# Side-chain changes in a minibinder against a sigma-70 region 2 protein

The target was an RNA polymerase sigma-70 region 2 domain-containing protein from Exiguobacterium, and the binder had 68 residues.

Target sequence: MYSDTDLLHQIKRRDPVALERLYDRYEKTLFLLFRRTQVDEALIHSAMTELFRTVWEQPARYPNFQGFILHTLRQLSNKREATPTR

Starting binder: SEEEDAEEVRFVEGIFRKLVEDGPSVEALEDLIETLEMFIKSVGPKQAEELKELLERVKEYYAAFRAQ

Co-folded model of the target and the binder:
């Protein structure tokens, strides 16, 4: 089993299987986590897509996967603040 | 549920641990602080207290990290 760090290293080397493994590892966990900040499932799914797109396109953006998670949580929180009554 | 709230606390504690281990950044630590402030409002009182304690630890680490 590869660590998150190993998978990110493999993604930096453009291995799409590593991205798939990372997604499969975290999909359910991240959905439940993001739902605590957002009830709109369409926004959660969009955030999930953007997170893994960023991992693929900019795998060196953060030193570990947790950085990508935290950035995404902040973006979801900002969307909630932008439309708090809707 | 209290079980879900407890699981969230463990997960966020793990995020902090991994950031410290793997190389924190100013951006990641600021994101974690904001995340903790938000989650404190959404969990039960026991977990909110645990998250407040974690938030203080993260803020102390952040301050030291910024000073270097």

The site on the target was mostly helical, with a nonpolar patch around L33 and L70 bordered by polar residues, including N64, Q66, R36, R61 and R74. Two binder helices lay against it, bringing F11, I15, L19, L32 and F39 to the patch and the acidic D5, E8, E27 and D31 to the arginines. Every structure and effect described here came from computation rather than measurement.

1. The first candidate changed E to L at position 8, in helix 1, where the glutamate had rested against target R36 and formed a salt bridge with it. Predicted affinity rose sharply, and this became the best design so far. L8 still lay against R36. Leucine probably suited the hydrocarbon stretch of the arginine well enough to outweigh the lost charge pair.

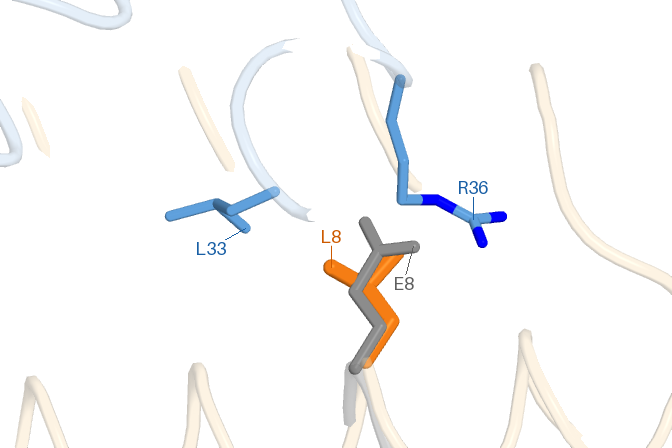
E to L at position 8, with the old side chain in gray, the new one in orange and target L33 and R36 in blue. Here and below, any dashes link polar atoms that lie close in one sampled model; the text counts only contacts that most of the models share.

2. Next came F to R at position 11 and D to L at position 31. F11, in helix 1, had touched target T29 and L33, while D31, in helix 2, had touched target L70 and paired with R74. The candidate ranked better than the best design so far, and both changes were kept. R11 hydrogen-bonded to T29, and L31 contacted target L70, H71 and R74. Elsewhere, the hydrogen bonds of binder K18 and D22 to target N64 gave way to one from the G23 backbone. Removing a charge from beside L70 may have helped, but neither change was tested alone.

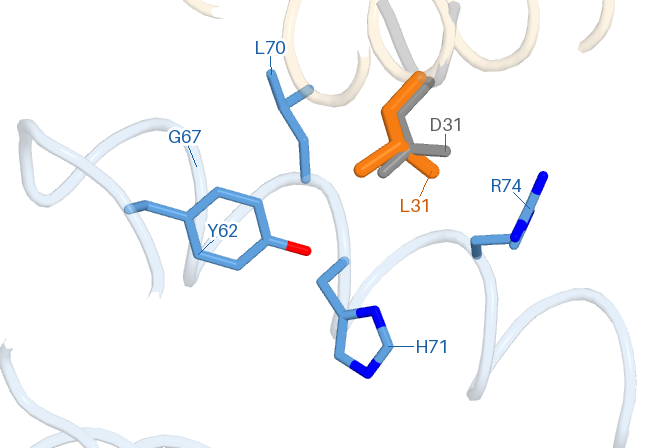
D to L at position 31, with target Y62, G67, L70, H71 and R74.

3. This candidate combined L to W at position 8 with V to D at position 43. L8 had rested on target R36, which V43 only grazed from a loop. Predicted binding was much weaker, and the changes were dropped. The binder could not be placed reliably, so no contacts explained the result. Tryptophan may have been too bulky, or aspartate may have disturbed the loop.

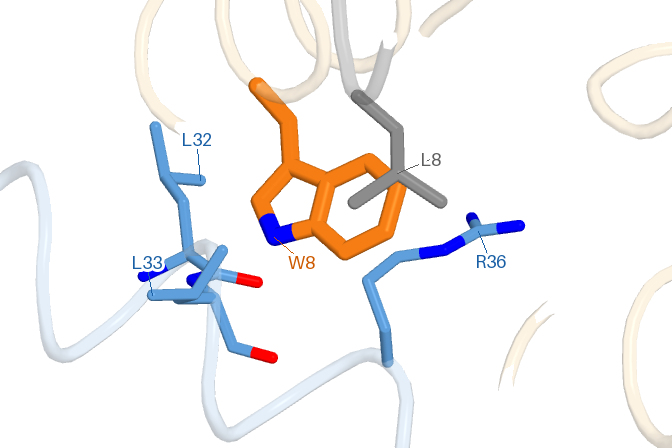
L to W at position 8, with target L32, L33 and R36.

4. A single change, K to M at position 18, replaced a helix 1 lysine that had formed a salt bridge with target D4, hydrogen-bonded to Y26 and touched Q66. It scored far below the best design so far and was not kept. M18 retained only the Q66 contact, and binder F39 lost touch with target T37. Methionine has a similar reach to lysine but no charged amino group, suggesting that those polar bonds mattered.

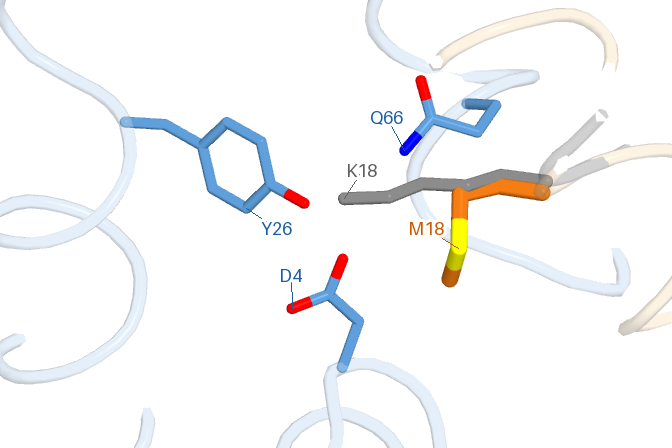
K to M at position 18, with target D4, Y26 and Q66.

5. E to I at position 7 was paired with K to Y at position 18. E7, in helix 1, had made no lasting contact, whereas K18 had engaged target D4, Y26 and Q66. Predicted affinity fell steeply, and the pair was discarded. No dependable arrangement of the complex emerged. Tyrosine's inability to form the salt bridge was a plausible cause, in line with candidate 4, although I7 may have contributed.

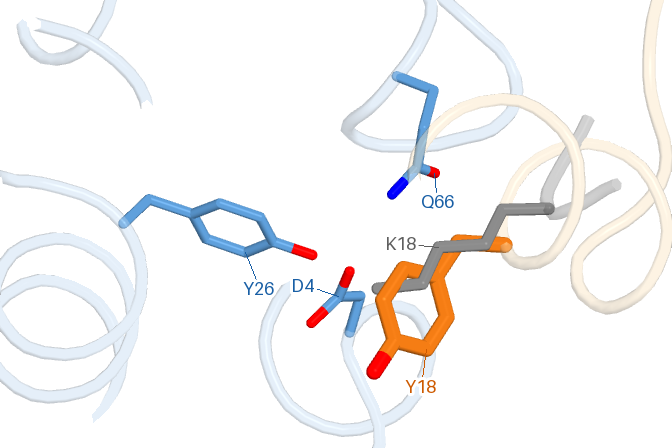
K to Y at position 18, with target D4, Y26 and Q66.

6. The next changes were E to W at position 34 and V to D at position 43. E34, in helix 2, had formed a salt bridge with target R74, and V43 had brushed target R36. The candidate ranked far worse and was set aside. W34 found no steady partner, while D43 paired with R36 and binder E4 with target R35. At the other end of the interface, binder E27 lost its bonds to target R61 and Y62. The binder appeared to have shifted, gaining salt bridges that did not repay what it lost.

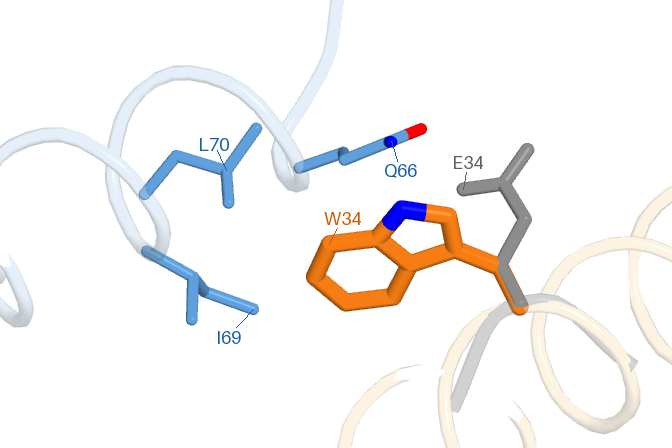
E to W at position 34, with the old binder laid onto the new pose and target Q66, I69 and L70 drawn.

7. L to Q at position 19 came with G to S at position 23. L19, late in helix 1, had leaned on target Q66, and the backbone of G23, in the following loop, had hydrogen-bonded to target N64. Predicted affinity was much lower, so neither change was retained. With the binder's placement uncertain, the cause remained open. Glutamine may have weakened nonpolar packing, or the turn may have needed backbone angles that favor glycine.

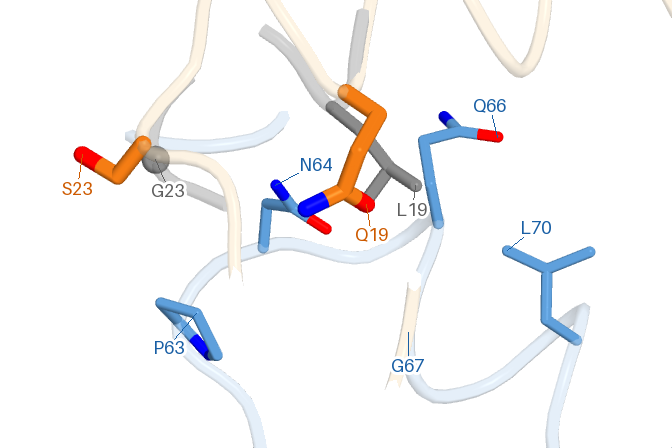
L to Q at position 19 and G to S at position 23, with target P63, N64, Q66, G67 and L70.

8. This candidate carried D to R at position 22 and L to A at position 32. Binder D22 had touched target N64 from the end of helix 1, and binder L32 had met target L70 from helix 2. It scored far below the best design so far, which stayed in place. There was no trustworthy complex to inspect. Alanine could have left a cavity beside L70, but its effect was not separated from that of the charge reversal.

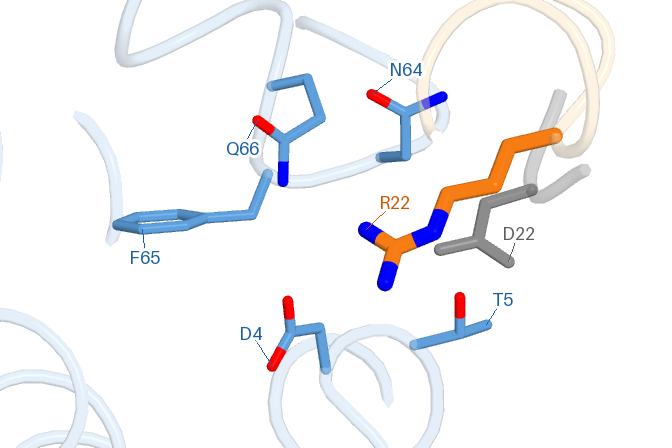
D to R at position 22, with the variant laid onto the earlier pose near target D4, T5, N64 and Q66.

9. D to S at position 5 was tried with M to E at position 38. D5, in helix 1, had formed a salt bridge with target R36, and M38, in helix 2, had lain against target T37 and S77. Predicted binding was far weaker, and both changes were dropped. The prediction did not settle on a binding position. Losing the salt bridge or adding a charge near T37 could each have been responsible.

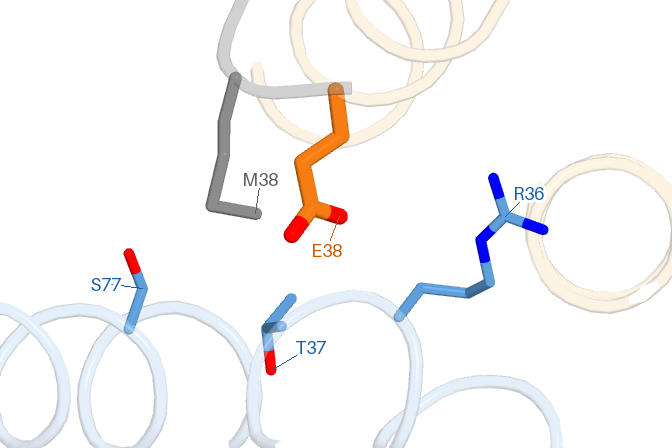
M to E at position 38, with the variant laid onto the earlier pose near target R36, T37 and S77.

10. L to W at position 8 was now combined with E to D at position 34, replacing residues that had contacted target R36 and R74, respectively. The candidate ranked much worse and was not carried forward. Its contacts could not be assigned reliably. The shorter aspartate may have fallen short of R74. The shared outcome with candidate 3 also cast suspicion on W8, though it was never tested alone.

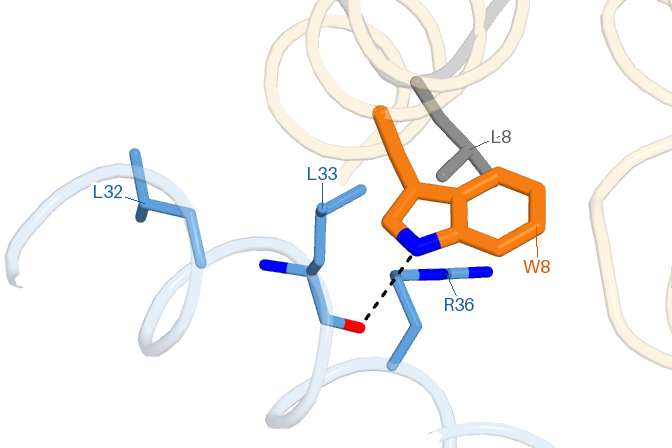
L to W at position 8, with target L32, L33 and R36.

11. Two side chains were shortened, R to A at position 11 and T to A at position 35. R11 had hydrogen-bonded to target T29, and T35, in helix 2, had touched target L70. Predicted affinity rose, making this the best design so far. A11 contacted target L33, and A35 only skimmed target L70 and L73. Binder E7 and I15 gained contacts with target L32 and L33, respectively, while binder F39 lost target T37. The small, helix-favoring alanines may together have let the binder settle closer to the nonpolar patch.

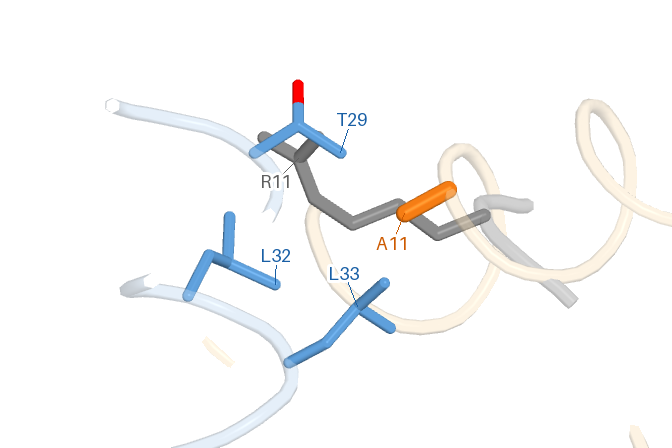
R to A at position 11, with target T29, L32 and L33.

12. E to Y at position 7 accompanied L to V at position 32. Binder E7 had touched target L32, and binder L32 had touched target L70. Predicted affinity was about the same, so candidate 11 remained the best design so far. Y7 kept its contact and added a hydrogen bond to target T29, and V32 still reached L70. However, binder A11 and I15 both lost target L33, so gains and losses may have canceled.

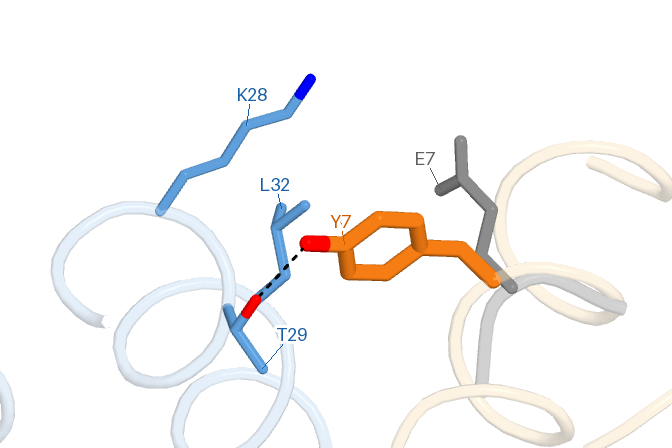
E to Y at position 7, with target K28, T29 and L32.

13. The only change here was I to L at position 15, a helix 1 residue that had spanned target L33 and L70. The candidate ranked about level with the best design so far and was not adopted. L15 contacted target Q66, I69 and L70, and binder E27 moved its hydrogen bond from target Y62 to H71. The patch seemed to accept either shape of aliphatic side chain.

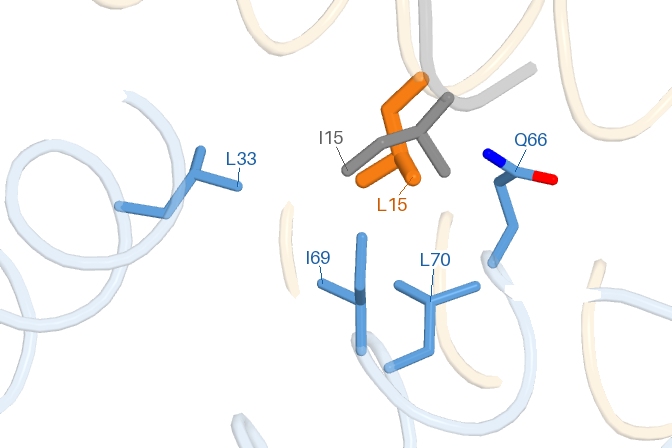
I to L at position 15, with target L33, Q66, I69 and L70.

14. I to M at position 15 was joined by M to D at position 38. I15 had contacted target L33 and L70, and M38 had contacted target T37. Predicted binding was essentially unchanged, and the best design so far stood. M15 kept both contacts and added target I69, while D38 formed a salt bridge with target R80. Flexible methionine apparently fitted the patch, and the new charge pair may have offset the lost T37 contact. An acid at position 38 was thus tolerable here, unlike the combination in candidate 9.

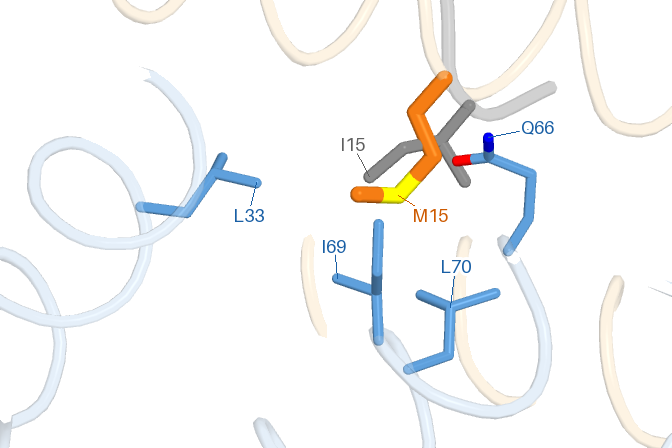
I to M at position 15, with target L33, Q66, I69 and L70.

15. This candidate had I to F at position 15 and G to L at position 23. I15 had lain across target L33 and L70, and G23 had bonded to target N64 through its backbone. Predicted affinity fell a long way, and the changes were discarded. F15 touched the same residues as L15 had, and L23 preserved the backbone bond, but binder A11 lost target L33 and binder K18 lost target Q66. These contacts did not clearly explain so large a fall. Crowding by the ring was possible, as was strain from replacing the loop glycine, which would also fit candidate 7.

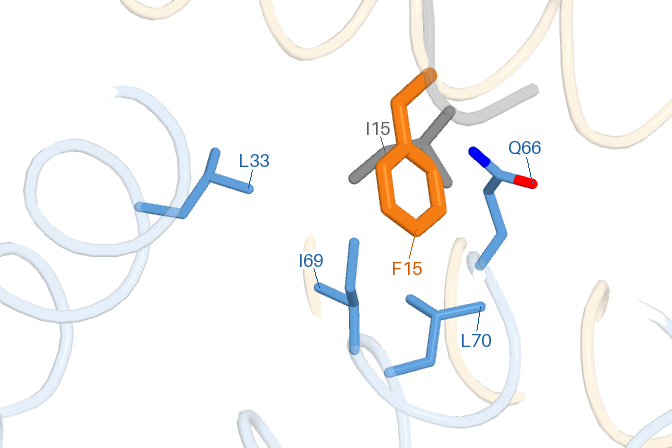
I to F at position 15, with target L33, Q66, I69 and L70.

16. D to W at position 5 and K to N at position 18 replaced residues that had formed salt bridges with target R36 and D4, respectively. The candidate scored below the best design so far and was not kept. W5 made no consistent contact, N18 touched only target Q66, and binder L8 took the place of A11 and I15 against target L33. The missing salt bridges were the likely cause, although their shares could not be separated.

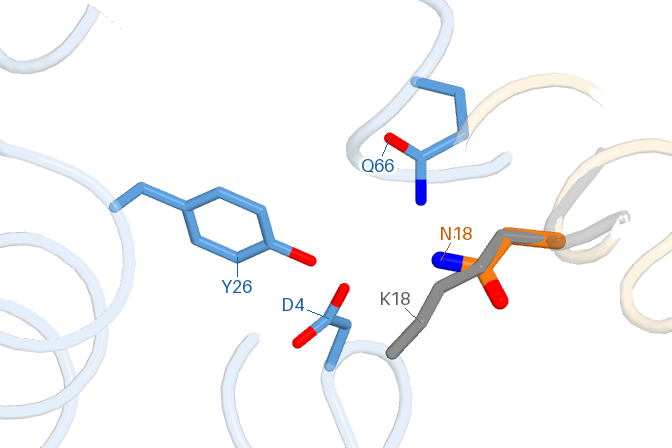
K to N at position 18, with target D4, Y26 and Q66.

17. L to K at position 32 altered the binder leucine that had rested against target L70. Predicted affinity was far lower, and the change was rejected. No reliable binding position was found. A charged group was probably costly to bury against L70, and it may also have unsettled the packing of the binder's own helices.

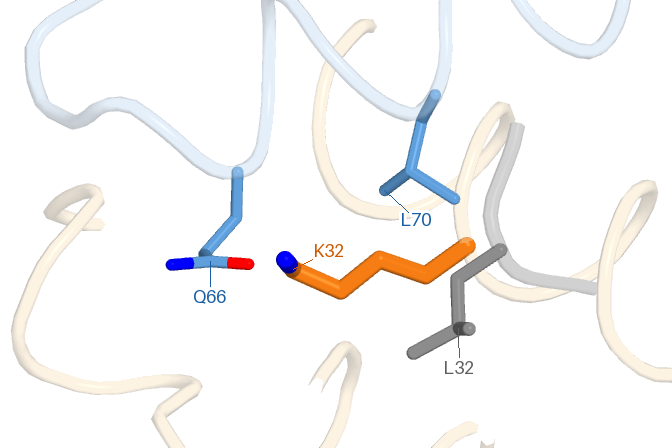
L to K at position 32, with the variant laid onto the earlier pose near target Q66 and L70.

The best design overall was candidate 11, which ranked far better than the start and had a confidently predicted interface. Its net changes were E to L at position 8, F to A at position 11, D to L at position 31 and T to A at position 35.

Final binder: SEEEDAELVRAVEGIFRKLVEDGPSVEALELLIEALEMFIKSVGPKQAEELKELLERVKEYYAAFRAQ

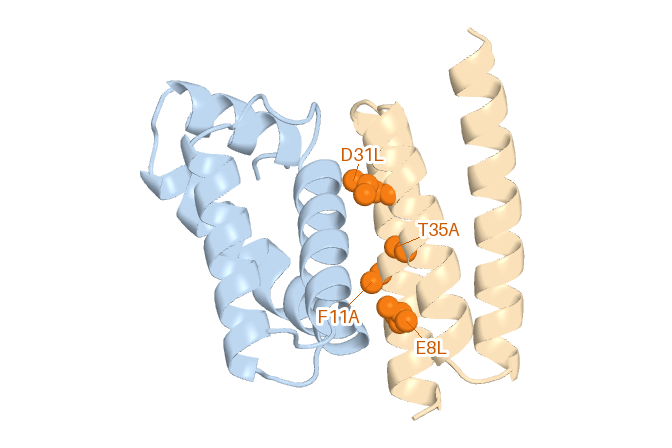
The final complex, with the target in pale blue, the binder in pale orange and the side chains that differ from the start as orange spheres.

Against this target, the predictions favored a nonpolar binder face, with leucine at position 8 along target R36 and with binder I15, L31, L32 and F39 covering the patch around target L33 and L70. Alanines at positions 11 and 35 were favored as a pair. Position 15 also accepted leucine, and M15 and V32 were each tolerated alongside a second change. Around this core, the favored design paired binder K18 with target D4, D5 with R36, E27 with R61 and E34 with R74, and kept G23 beside target N64. Of these, only the lysine was tested by a single change.

The clearest things to avoid were losing that lysine and putting a positive charge at binder position 32. With less certainty, because the changes came in pairs, the predictions also disfavored large aromatic side chains at positions 8 and 15, aspartate at position 43, and replacement of binder D5, G23 or E34.